# Reshaping a minibinder for a YHS domain-containing protein

The binder covers a surface of its target, a YHS domain-containing protein, that combines an aromatic patch with segments from both ends of the chain. It is a helical minibinder of 91 residues. All structures and binding effects here are computed estimates that await experimental confirmation.

Target sequence: MSLVKQSRRFVLAGLAMGLAAAALPSQAAEDVSFNTTYGLALRGFDPVGYFTENRAVKGLPTITTTYKGAIYEFASDANKATFLANPEKYVPQFGGFCAWATSQGYKADIDPHAFAVNDGKLYVNFSSFFRDKFHEDLKNNTAKAEANWAKVRTLTEIAR

Starting binder: MEISEKQEKKIDELLELLPEEDPEVEDVLEELLDYAIEVAEEGKSEEEVREKAKKLVEKVKEKVELSEEREQQIIRNLSFFIGAIAQVLRQ

Co-folded model of the target and the binder:
């Protein structure tokens, strides 16, 4: 039997949703479509390094560019130049939010080490467990994430 | 709040995934769900959610020995699942 149906509080909670707005998100100027911390994407990990080195490579705060409102850090001037030549190739899919969570219809933070490059695109996930779950049914989960992204990108809550 | 069949299915799937990764937490799943409902209804800060996850892990530790590394991993995972379930409940 479903644990959701076993929870008597769940049944009672379904009707009287007063103003759950008590935890209003901060709506100051942040673009909720991008997973950044004070504007910094990928926790400062180099978006190009995932493709060239097949690992999470820490960028340097002295080697940066801003692209579509997000700051990217690079491990080298060469990686920065590579990014600038074709930024859309290297930016993470789904705004840099967890790909698996996006495929499930919600928004979540990521571990920059929990990544995969699939079909020339960078995907990041909350943990290696969820990266592996995403890959258990890669085509279907990718299609679900793509289908969900238009709605998910507008969500203001992020599972962390 | 009224919960669609799609929302219920997603929450059930989340509750099945959590013990797949962290079997130690099976006995606290009902309390986790109850708290996620509270988060969805009342809103909670990220710090409040993390504190609840720590309390749930203290209950786990009454029955199972955990390394410090494993304990921190489970706290992080419980915090994530609470937030994820609450998000689904609000959609």
């Amino acid at each position: 039997m479903s644990l959701v149906k076993q929870s008597r509080r769940f049944v009672l909670a379904g009707l009287a949703m007063g103003l759950a707005a008590a935890a209003l998100p901060s709506q100051a100027a942040e673009d909720v479509s991008f997973n950044t911390t004070y504007g910094l994407a990928l926790r400062g990990f180099d978006p190009v390094g995932y493709f060239t080195e097949n690992r999470a490579v820490k960028g340097l705060p002295t080697i940066t560019t801003t692209y579509k409102g997000a700051i990217y850090e690079f491990a080298s001037d060469a990686n920065k130049a590579t990014f600038l030549a074709n930024p859309e190739k290297y930016v993470p899919q789904f705004g840099g939010f967890c790909a698996w969570a996006t495929s499930q219809g919600y928004k979540a933070d990521i571990d920059p080490h929990a990544f995969a490059v699939n079909d020339g695109k960078l995907y990041v996930n909350f943990s290696s467990f969820f990266r592996d779950k995403f890959h258990e049914d890669l085509k279907n989960n990718t299609a679900k994430a793509e289908a969900n992204w238009a709605k998910v990108r507008t969500l203001t809550e992020i599972a962390r | 709040m009224e919960i669609s069949e799609k929302q219920e299915k997603k929450i059930d799937e989340l509750l099945e995934l959590l013990p797949e990764e962290d079997p130690e937490v099976e006995d606290v799943l009902e309390e986790l769900l109850d708290y996620a409902i509270e988060v969805a209804e009342e809103g909670k800060s990220e710090e409040e959610v993390r504190e609840k996850a720590k309390k749930l892990v203290e209950k786990v530790k009454e029955k199972v020995e955990l390394s410090e590394e494993r304990e921190q991993q489970i706290i992080r995972n419980l915090s994530f699942f609470i937030g994820a379930i609450a998000q689904v409940l609000r959609q």

Each variant is compared with the parent sequence, the best design so far.

## F80→Y/A84→Q

Q: Does F80→Y/A84→Q weaken the interaction with the target?

A: Yes, the predicted interaction weakens greatly. In binder helix 4, F80 nestles among target Y106, A108, F126, F130 and A159, while A84 meets target Y106. The variant cannot be placed reliably. This hydrophobic patch may resist larger, more polar groups, but neither change is isolated. Both are dropped.

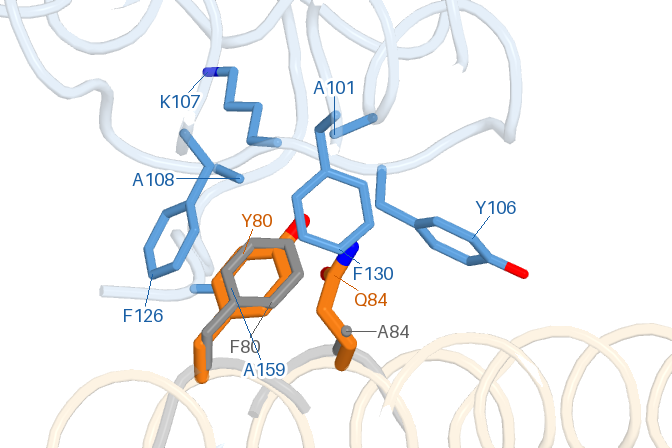
F80→Y/A84→Q, with old side chains gray, new ones orange and target residues, including Y106, F126 and F130, blue. In every panel, a dashed line is a polar contact in that particular model; the text counts only contacts that most of the models share.

## L17→M/A84→I

Q: Does L17→M/A84→I impair binding?

A: No, it improves predicted binding. In helix 1, M17 keeps leucine's contacts with target W100 and K133 and adds F129 and F130. Binder position 84 trades target Y106 for A159, while binder V88 picks up Y106. Flexible methionine and bulkier isoleucine plausibly fill the hydrophobic surface better, though their contributions cannot be separated. Both enter the parent sequence.

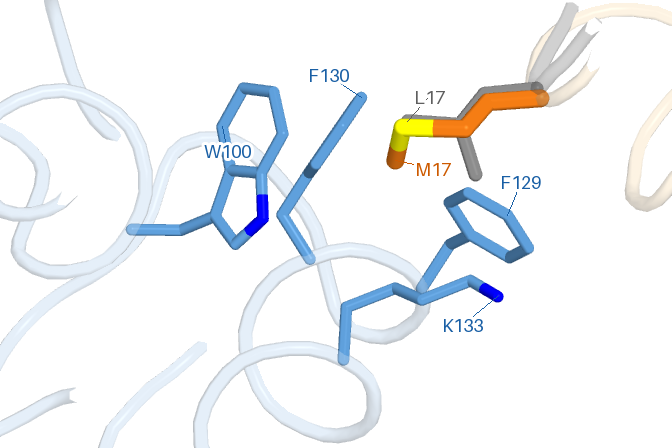
L17→M beside target W100, F129, F130 and K133.

## E30→I

Q: Is it correct that E30→I outperforms the parent sequence?

A: Incorrect; it is predicted to underperform badly. E30 in helix 2 grazes target S7, whereas isoleucine finds no lasting partner. The binder shifts, losing its E20 salt bridge to target K133 and its E21 contact with target F129. These distant losses may explain the cost, and E30 stays.

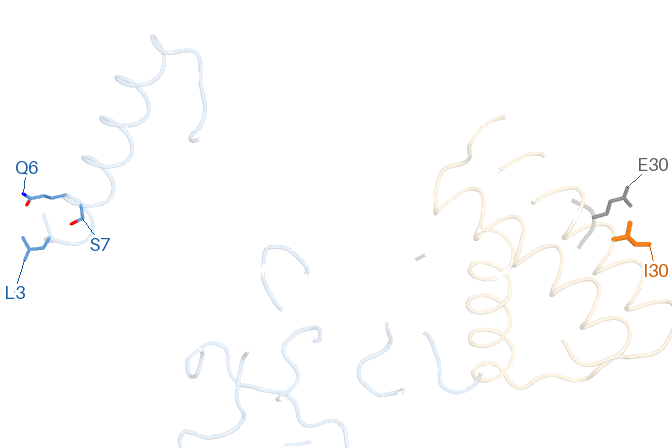
E30→I near target L3, Q6 and S7.

## K10→Y/I37→L

Q: Does K10→Y/I37→L weaken the interaction?

A: Yes, it weakens the modelled interaction. K10 in helix 1 hydrogen-bonds to target Q104, but tyrosine merely brushes target Y106. In helix 2, L37 gains only a faint contact with target S7. Losing the hydrogen bond, along with binder M17's contacts with target F130 and K133, may be responsible. Neither change is kept.

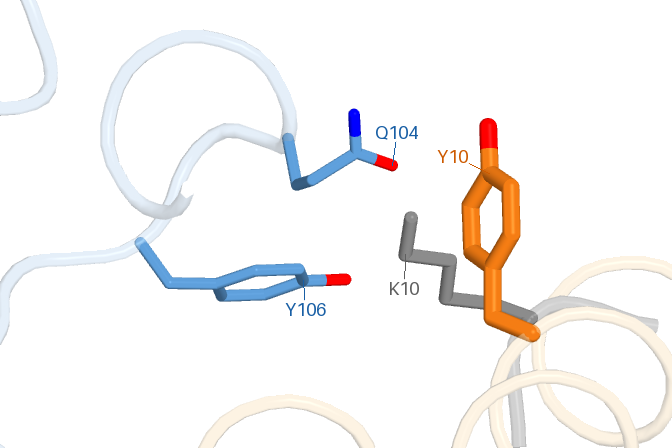
K10→Y beside target Q104 and Y106.

## E41→H

Q: Does E41→H impair binding?

A: No; predicted binding is left intact. E41 in helix 2 only skims target L19, and histidine makes no persistent contact, suggesting a peripheral position. The parent sequence stands.

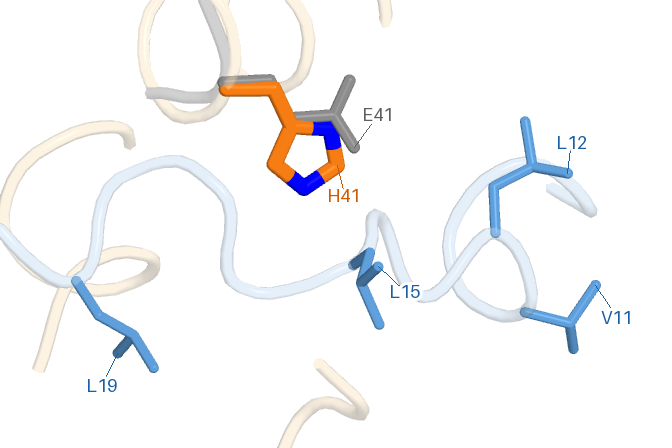
E41→H near target V11, L12, L15 and L19.

## I11→Y/K44→F

Q: Is it correct that I11→Y/K44→F outperforms the parent sequence?

A: Incorrect; its computed binding is far poorer. I11 in helix 1 rests against target V4, while the binder's loop residue K44 has no regular target partner. No dependable bound arrangement emerges for the variant. Tyrosine may be too bulky beside the valine, though phenylalanine could also contribute. Both changes are discarded.

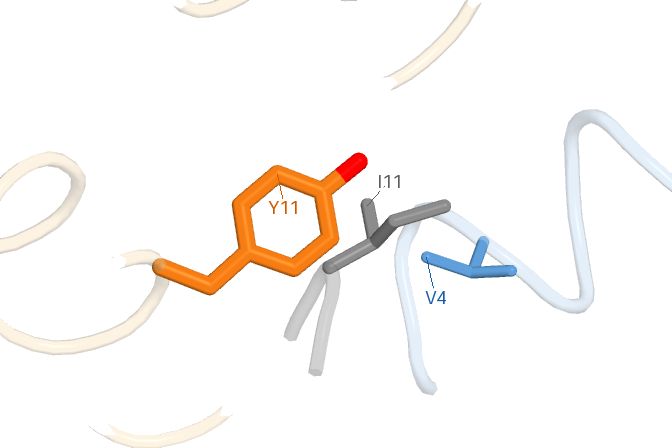
I11→Y beside target V4, with the variant laid onto the earlier design's pose.

## E21→F

Q: Does E21→F weaken the interaction?

A: Yes, the predicted interaction is weaker. At this helix 1 position, glutamate and phenylalanine both lie against target F129, so the contacts do not explain the loss. E21 remains.

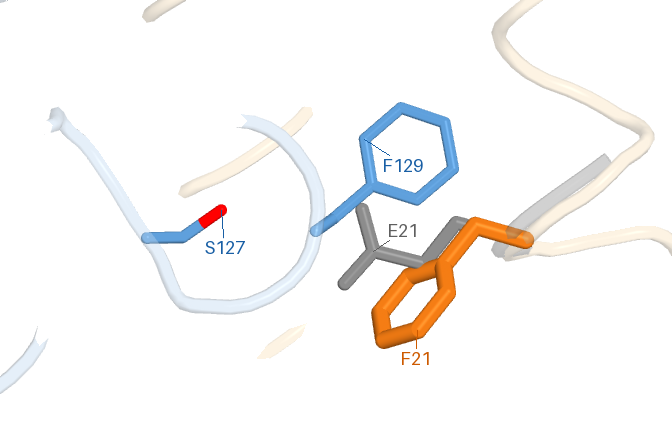
E21→F beside target S127 and F129.

## E46→Q

Q: Does E46→Q impair binding?

A: No, modelled binding improves. E46 in helix 3 forms a salt bridge with target R160. Neutral, similarly sized glutamine gives up the bridge but still leans on the arginine, and the binder repositions. The new placement may fit better, although the contacts alone do not account for the gain. Q46 is carried forward.

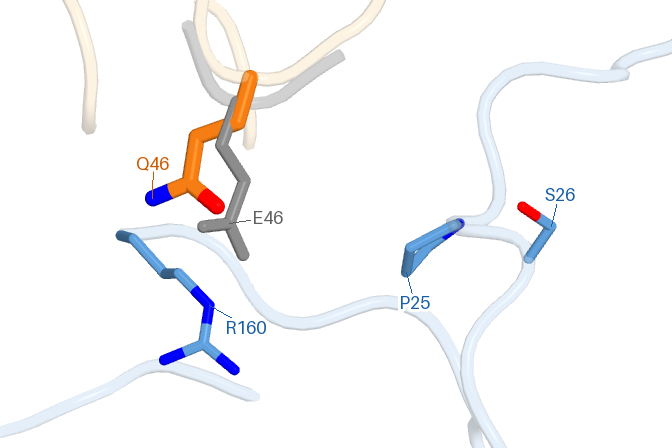
E46→Q near target P25, S26 and R160.

## E41→K/F80→A

Q: Is it correct that E41→K/F80→A outperforms the parent sequence?

A: Incorrect; it is predicted to fall far short. Binder E41 now has a salt bridge to target R9, which lysine forfeits. Alanine at binder position 80 retains target F126 and F130 but loses W100, A108 and A159, and the binder moves. Both removing the ring and reversing the charge could hurt. Neither is adopted.

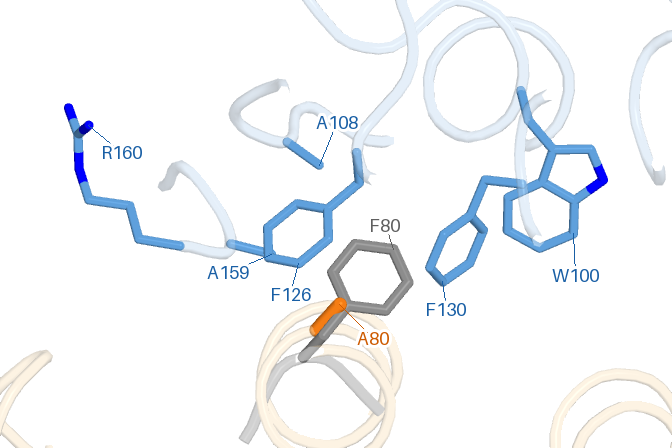
F80→A among target W100, A108, F126, F130 and A159.

## E21→L

Q: Does E21→L weaken the interaction?

A: No, the predicted interaction tightens. Leucine still meets target F129, while binder I84 gains target Y106 and binder Q87 hydrogen-bonds to the backbone of target E157. Since phenylalanine fares worse than glutamate here, leucine's size and shape probably matter alongside its hydrophobicity. L21 joins the parent sequence.

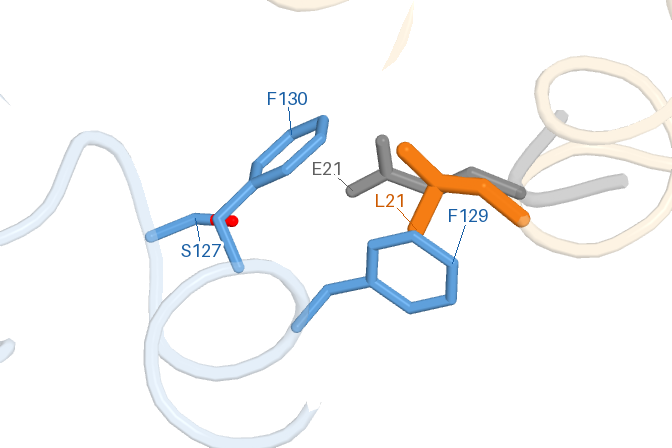
E21→L beside target S127, F129 and F130.

## E8→Q

Q: Does E8→Q impair binding?

A: No; computed binding is about the same. E8 in helix 1 touches target V4, a contact glutamine loses as the binder shifts. That contact apparently contributes little. The change is not kept.

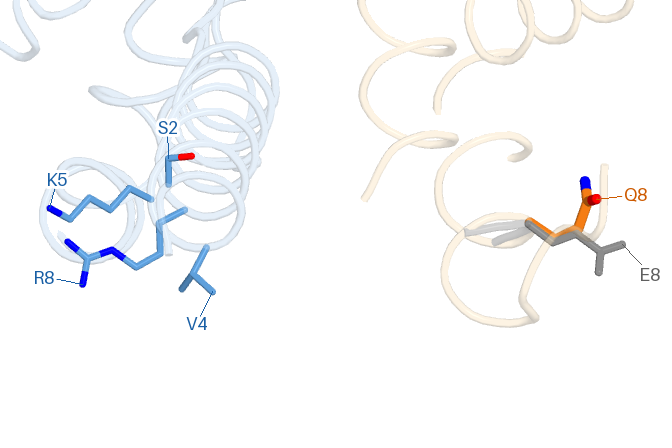
E8→Q near target S2, V4, K5 and R8.

## Q46→E/F80→V

Q: Is it correct that Q46→E/F80→V outperforms the parent sequence?

A: Incorrect; it underperforms in the prediction. The salt bridge to target R160 returns. Valine reaches target F126, A159 and R160 but misses W100, A108 and F130. The smaller side chain probably covers the patch less well, yet glutamate is already the less favored residue at binder position 46, so valine cannot take sole blame. The parent sequence stands.

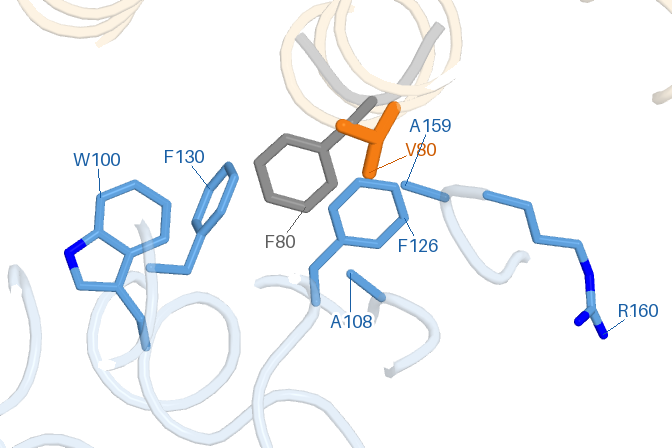
F80→V among target W100, F126, F130, A159 and R160.

## I3→W/R76→Q

Q: Does I3→W/R76→Q weaken the interaction?

A: Yes, a weaker interaction is expected. In the binder's opening loop, I3 grazes target F10, whereas tryptophan settles against target V4. In helix 4, glutamine stays beside target F126 but lacks arginine's hydrogen bond to its backbone. That loss is a plausible cause, though it is not tested alone. Both changes are dropped.

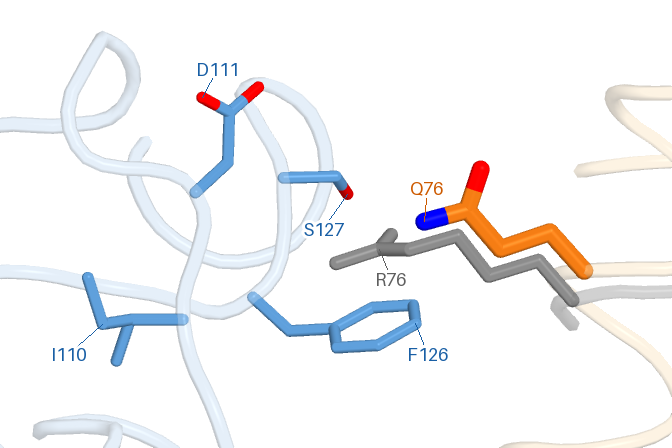
R76→Q near target I110, D111, F126 and S127.

## L33→V

Q: Does L33→V impair binding?

A: No; modelled binding holds steady. This helix 2 position exchanges target L3 and V4 for S7. Binder M17 regains target K133 and binder Q46 hydrogen-bonds to target R160, perhaps compensating. L33 stays.

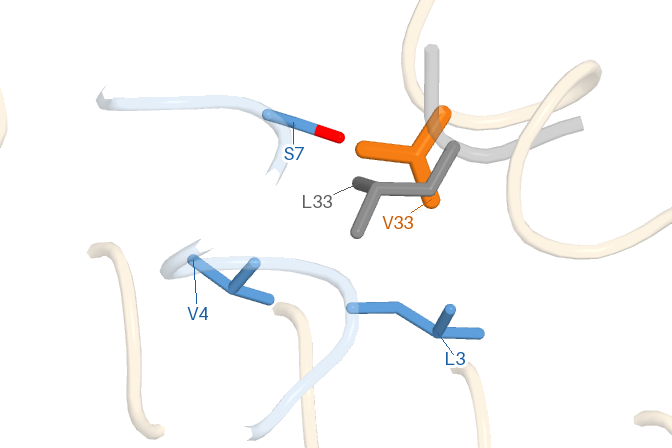
L33→V beside target L3, V4 and S7.

## E8→K

Q: Is it correct that E8→K outperforms the parent sequence?

A: Incorrect; predicted performance is on par. As with glutamine, contact with target V4 disappears and the binder shifts. Negative, neutral and positive side chains fare alike, suggesting that charge matters little here. E8 is retained.

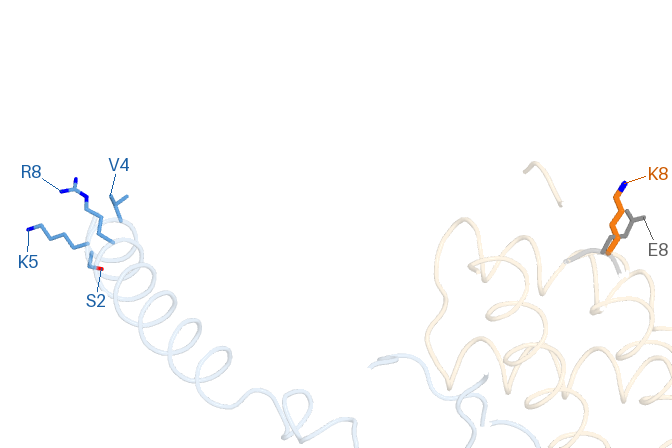
E8→K near target S2, V4, K5 and R8.

## L17→M/E21→L/E46→Q/A84→I

The best design carries these four changes and is predicted to bind far better than the start, with a confidently modelled interface.

Final binder: MEISEKQEKKIDELLEMLPELDPEVEDVLEELLDYAIEVAEEGKSQEEVREKAKKLVEKVKEKVELSEEREQQIIRNLSFFIGIIAQVLRQ

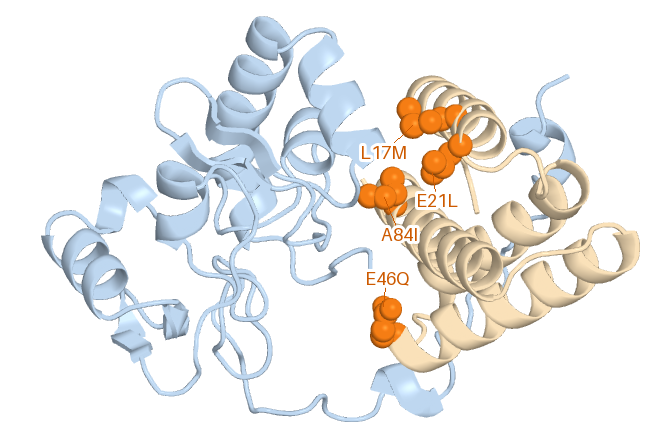
The final complex, with the target pale blue, the binder pale orange and side chains that differ from the start as orange spheres.

## What this target wants

The predictions favor well-fitted hydrophobic side chains over target W100, Y106, F126, F129 and F130. On the binder, that means phenylalanine at 80, methionine at 17 together with isoleucine at 84, and leucine at 21. Binder I11 supplies a nonpolar partner for target V4.

Among the binder's polar positions, neutral glutamine is preferred to glutamate at 46, despite the lost salt bridge. The favored design also keeps E30 and the hydrogen-bond donors K10 and R76. Position 8 tolerates either charge, 33 accepts valine and 41 accepts histidine.

The predictions argue against isoleucine at binder position 30 and phenylalanine at 21. They also discourage replacing binder F80, I11, K10 or R76, although that evidence comes entirely from paired changes.